User: The target is a bacterial toxin: MKTIVWDNEKNLKLKAERGVSFEDVLFHIMRGDILDLLGHPGKKHKHQQLMVVRINDYAYLVPFVETENEILLKTIIPSRKATKNYLSEDE

The starting antibody Fv, numbered sequentially along each chain, is: VH: QVQLQQSGPRLVRPSQTLSLTCAISGDSVTGEVLFWNWIRQSPSRGLEWLGYTRYTSEWQNDYAVSVKSRITVNPDTSRNQFTLQLNSVTPEDTALYYCARRRIGMSFYYWGQGTLVTVSS VL: QSALTQPASVSGSPGQSITISCTGTSSDIVFFNLLSWYQQHPDKAPKVLLYYVNKRPSGVSSRFSGSKSGNTASLTISGLQAEDQADYHCSSFASSSGFVFGGGTKLTVL

Model: All structures and binding outcomes here are computed predictions, not measurements.

User: Light-chain V30 touches target M1. Does V30L improve affinity?

Model: Yes, predicted affinity improves, and this mutant becomes the running best. Leucine keeps target M1 and adds I4 and I29, probably because it reaches further across this hydrophobic patch.

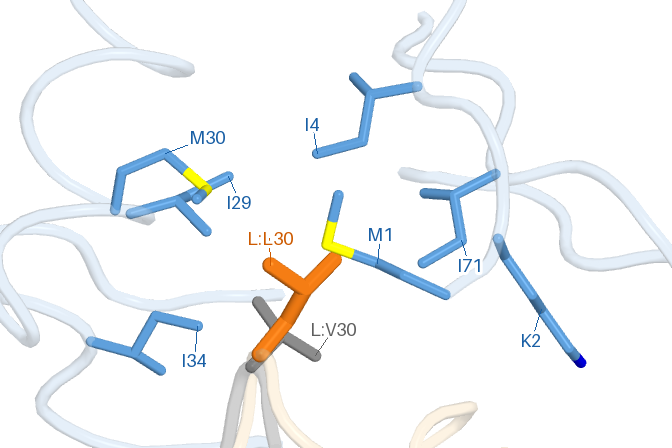
Light-chain V30L near target M1, I4 and I29, with the old side chain gray, the new one orange and target residues blue. Each close-up shows one of several predicted models, with close polar atoms joined by dashes; the text goes by what most predictions agree on, which may be fewer bonds.

User: Light-chain F31 rests against target I34, L37, M51 and I71. How does F31Y affect the favourability of binding?

Model: It is essentially unaffected in the model, so the running best stands. Tyrosine hydrogen-bonds to target E66 but leaves M51 and I71, apparently an even trade.

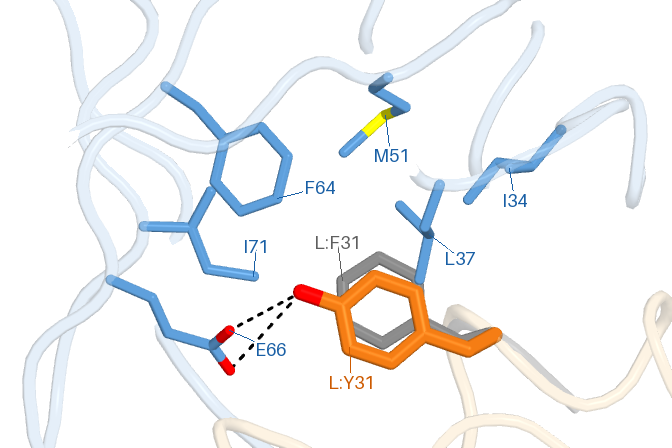
Light-chain F31Y among target I34, L37, M51, E66 and I71.

User: Light-chain F93 also touches target L37. Is light-chain F31Y/F93Y worse at binding than the running best?

Model: Yes, it is predicted to be worse. Light-chain Y93 keeps target L37, but the pose shifts: light-chain Y31 only grazes target E66 and I71, and light-chain L30 loses target M1 and I4. The tyrosines seem to fit poorly together in this background.

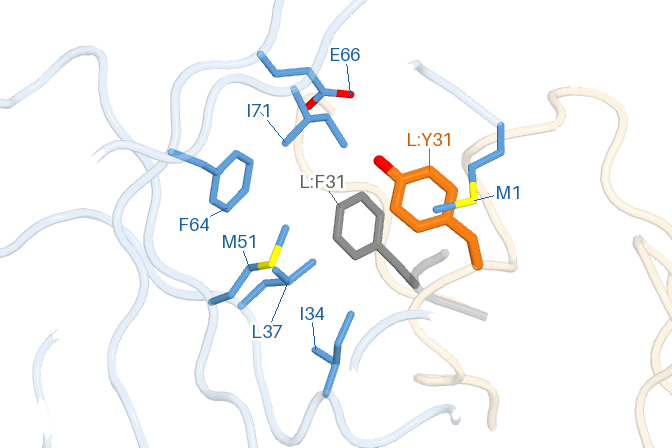
Light-chain F31Y with target I34, L37, E66 and I71.

User: Light-chain N33 hydrogen-bonds to the backbone of target G32 and I34, while light-chain L34 lies along target I34 through L37. Does N33D/L34I improve affinity?

Model: No, predicted affinity drops sharply, and no reliable binding arrangement emerges. Aspartate's side chain cannot donate hydrogen bonds and isoleucine branches differently, so either could be responsible.

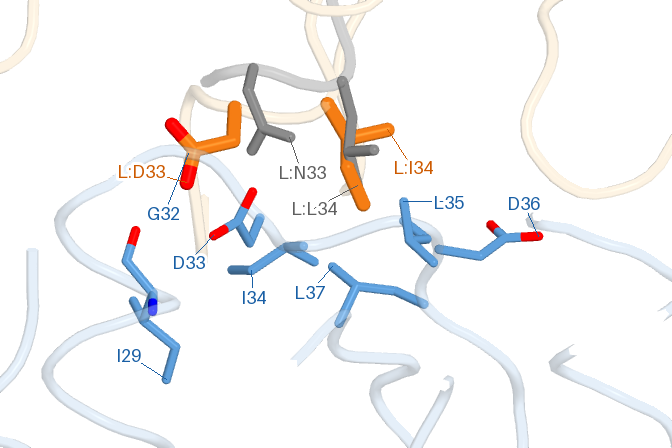
Light-chain N33D/L34I beside target G32 through L37.

User: Heavy-chain Y52 hydrogen-bonds to the backbone of target G39. How does heavy-chain Y52E with light-chain N33P affect binding?

Model: Its computed favourability falls steeply. The glutamate finds no stable partner, and the proline touches target G32 without hydrogen bonding. Losing bonds to the target backbone at both sites plausibly explains the fall.

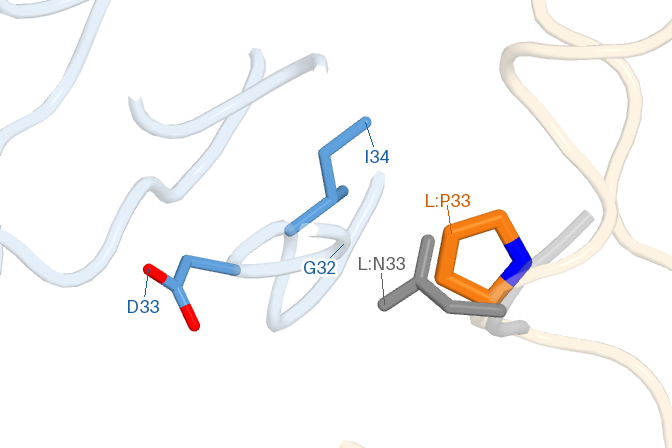
Light-chain N33P beside target G32, D33 and I34.

User: Heavy-chain F35 leans on target L38. Is F35R worse than the running best?

Model: Yes, modelled binding is worse. Arginine forms a salt bridge with target D36, which apparently cannot replace the hydrophobic contact with L38.

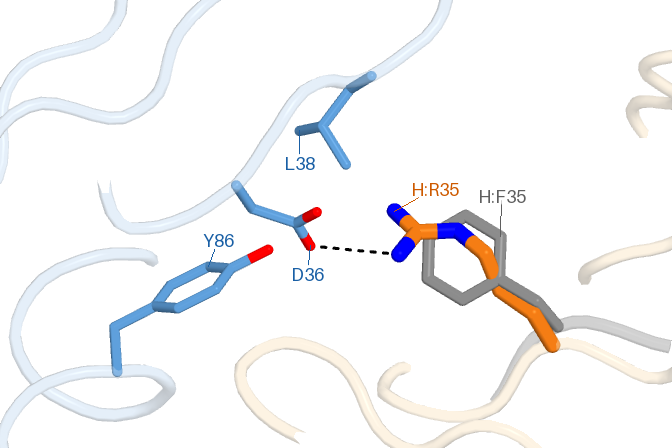
Heavy-chain F35R with target D36, L38 and Y86.

User: Does light-chain N33Q, lengthening the amide that bonds to target G32 and I34, improve affinity?

Model: No, predicted affinity is steady, and the substitution is not kept. Glutamine bonds to the backbone of target D33 and I34, while light-chain L30 loses target M1. Retaining an amide probably preserves this position's role.

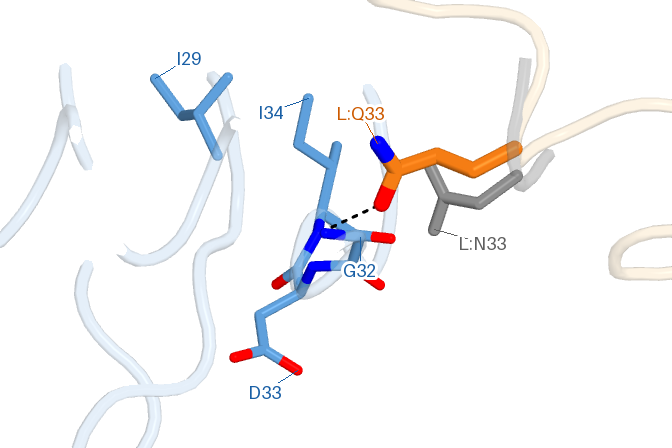
Light-chain N33Q near target G32, D33 and I34.

User: Light-chain F31 sits against target I34, L37, M51 and I71, whereas light-chain F32 has no consistent target contact. How does F31Y/F32M affect binding?

Model: Predicted favourability goes up, making this the running best. Light-chain Y31 keeps target I34 and L37 and hydrogen-bonds to target E66, which light-chain S95 now also presses against. F31Y alone is neutral, so methionine appears to matter, perhaps through loop shape, since it makes no lasting target contact itself.

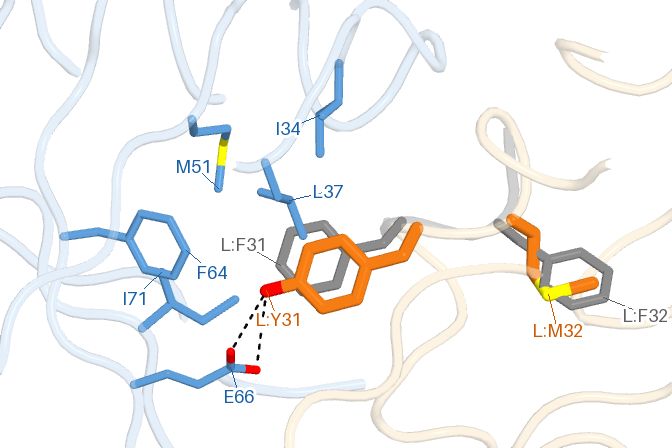
Light-chain F31Y/F32M with target I34, L37 and E66.

User: Is light-chain N33Y/F93Y, changing the partners of the target's G32 and I34 backbone and of its L37, worse than the running best?

Model: Yes, it is predicted to be far worse. Light-chain Y33 bonds to the backbone of target M30 instead, and despite new heavy-chain hydrogen bonds, packing against target M1, L38 and N85 is lost. Light-chain Y93 keeps target L37, so the bulk of light-chain Y33 seems the likelier cause.

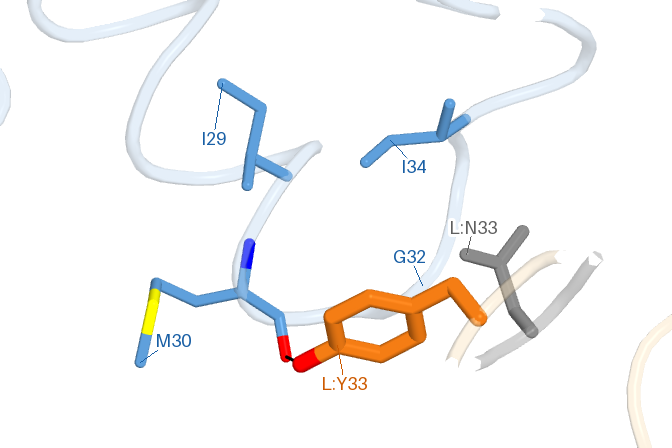
Light-chain N33Y near target M30, G32 and I34.

User: Does light-chain F93Y alone, at its contact with target L37, improve affinity?

Model: No, computed affinity holds steady, and the running best stays. Tyrosine keeps target L37 and hydrogen-bonds to Q49, a gain possibly offset by light-chain L34 losing target D36.

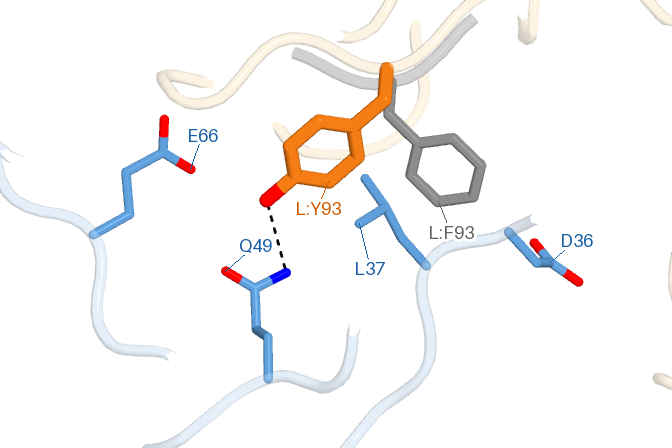
Light-chain F93Y with target D36, L37 and Q49.

User: Heavy-chain E32 forms a salt bridge with target K81. How does E32D affect binding?

Model: Predicted favourability is about the same, so the running best is unchanged. The shorter acid still reaches target K81, suggesting that either length serves.

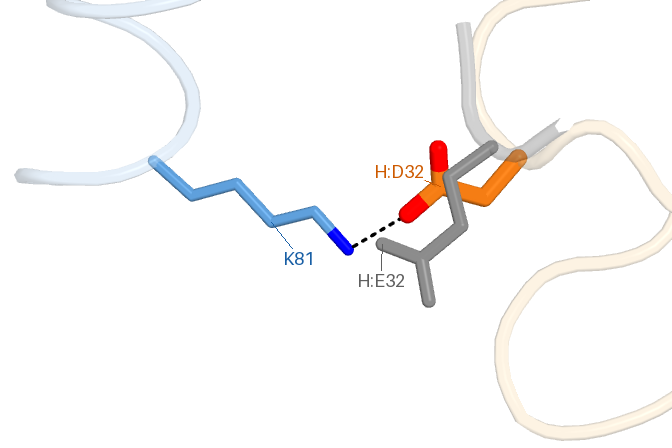
Heavy-chain E32D beside target K81.

User: Heavy-chain R102 pairs with target D36. Light-chain Y31 contacts target I34, L37 and E66, light-chain F93 target L37, and light-chain S95 target K2 and E66. Is heavy-chain R102N with light-chain Y31N/F93Y/S95G worse than the running best?

Model: Yes, predicted binding is much worse, and the antibody cannot be placed reliably. Removing the charge and an aromatic ring may both hurt, but their effects cannot be separated.

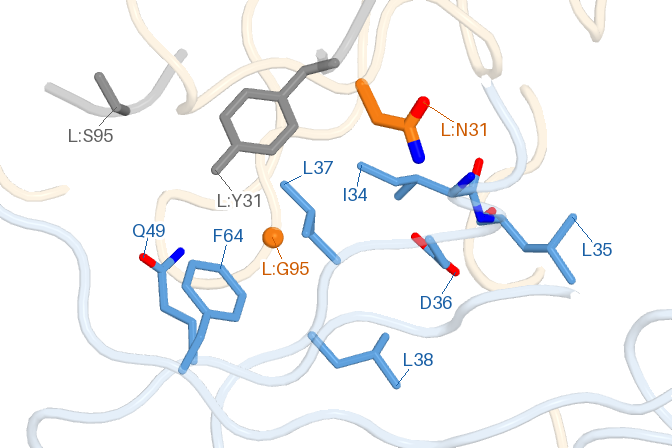
Light-chain Y31N/S95G laid onto the earlier design's pose, near target I34, L37 and Q49.

User: Heavy-chain F35 and R102 meet target L38 and D36 respectively. Light-chain L30 touches target M1 and I29, and light-chain N33 the target backbone. Does heavy-chain F35L/R102N with light-chain L30Y/N33E improve affinity?

Model: No, expected affinity drops greatly. The modelled complex is too uncertain for its contacts to explain why, though the substitutions alter hydrophobic, charged and hydrogen-bonding groups at once.

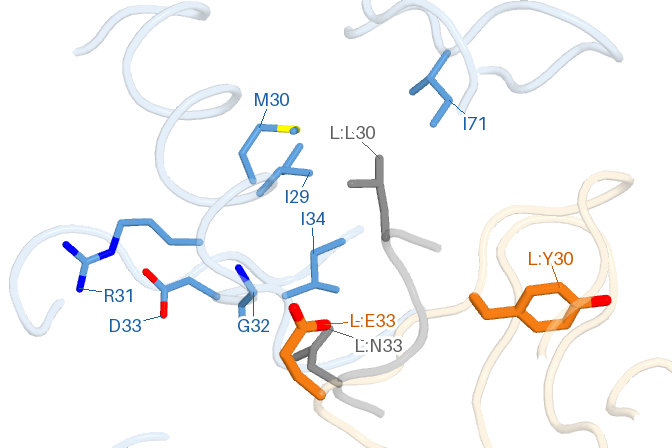
Light-chain L30Y/N33E laid onto the earlier design's pose, beside target I29 through I34.

User: Heavy-chain E32 pairs with target K81, and heavy-chain M106 has no regular target partner. Light-chain L30 touches target M1 and I29, and light-chain F93 target L37. How does heavy-chain E32D/M106N with light-chain L30V/F93Y affect binding?

Model: Computed favourability rises, and this becomes the running best. Those contacts all persist, light-chain Y93 adds a hydrogen bond to target Q49, and light-chain L34 loses target D36. Heavy-chain N106 has no stable target contact either. Since E32D and F93Y are each neutral alone, the contacts do not explain the gain, and no single substitution earns the credit.

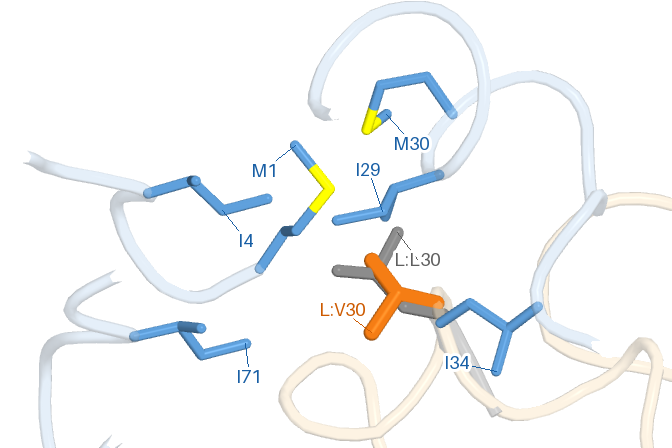
Light-chain L30V near target M1, I4 and I29.

User: Heavy-chain Q60 grazes target P41, heavy-chain R102 pairs with target D36, and heavy-chain I104 rests on target N85 and Y86. Light-chain S95 meets target K2 and E66. Is heavy-chain Q60V/R102G/I104V with light-chain S95V worse than the running best?

Model: Yes, it is predicted to be far worse, with no dependable pose. Losing the arginine's salt bridge is a plausible cause, though the other substitutions may contribute.

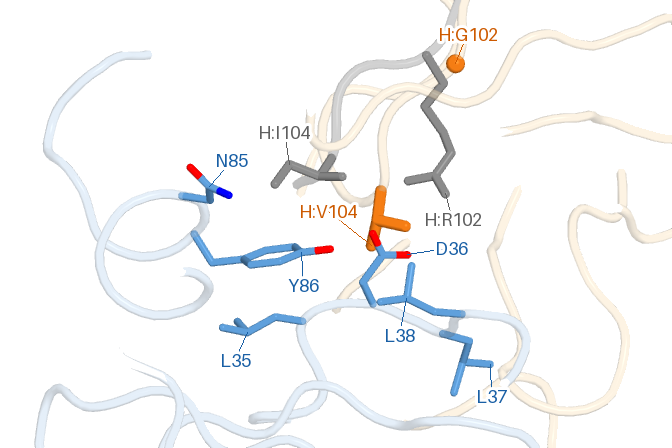
Heavy-chain R102G/I104V laid onto the earlier design's pose, near target D36, N85 and Y86.

User: Which design is best overall, and what does this target want?

Model: The best carries heavy-chain E32D/M106N and light-chain F31Y/F32M/F93Y, with light-chain V30 restored. Its interface is confidently modelled, and its predicted binding is far better than the start's.

Its sequence is: VH: QVQLQQSGPRLVRPSQTLSLTCAISGDSVTGDVLFWNWIRQSPSRGLEWLGYTRYTSEWQNDYAVSVKSRITVNPDTSRNQFTLQLNSVTPEDTALYYCARRRIGNSFYYWGQGTLVTVSS VL: QSALTQPASVSGSPGQSITISCTGTSSDIVYMNLLSWYQQHPDKAPKVLLYYVNKRPSGVSSRFSGSKSGNTASLTISGLQAEDQADYHCSSYASSSGFVFGGGTKLTVL

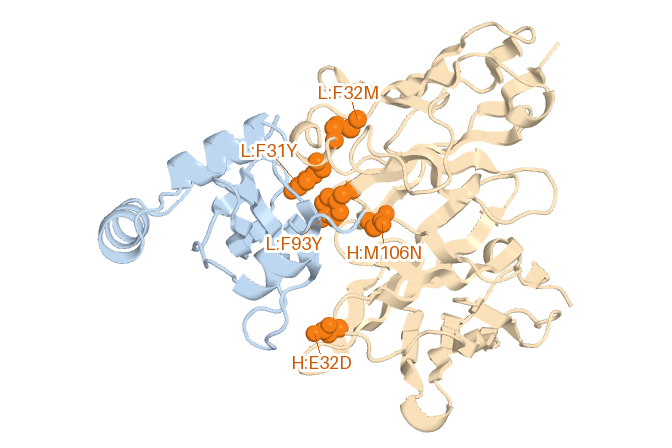
The final complex, with the target pale blue, the binder pale orange and side chains that differ from the start as orange spheres.

The predictions favour a grip centred on target G32 through L38. Light-chain N33 and Y52 hydrogen-bond to that backbone, while light-chain Y31, L34 and Y93 and heavy-chain F35 cover its hydrophobic side chains, and heavy-chain R102 balances target D36.

Around this core, they favour an acid at heavy-chain 32 for target K81, valine or leucine at light-chain 30 for target M1 and I29, and hydrophobic heavy-chain I104 against target N85 and Y86. The light-chain tyrosines at 31 and 93 bond to target E66 and Q49, but fare well together only alongside light-chain M32.

They argue against arginine at heavy-chain 35. Mutants lacking an amide at light-chain 33 or arginine at heavy-chain 102 all fare far worse in the models, so both are best retained, although those losses always come with other substitutions.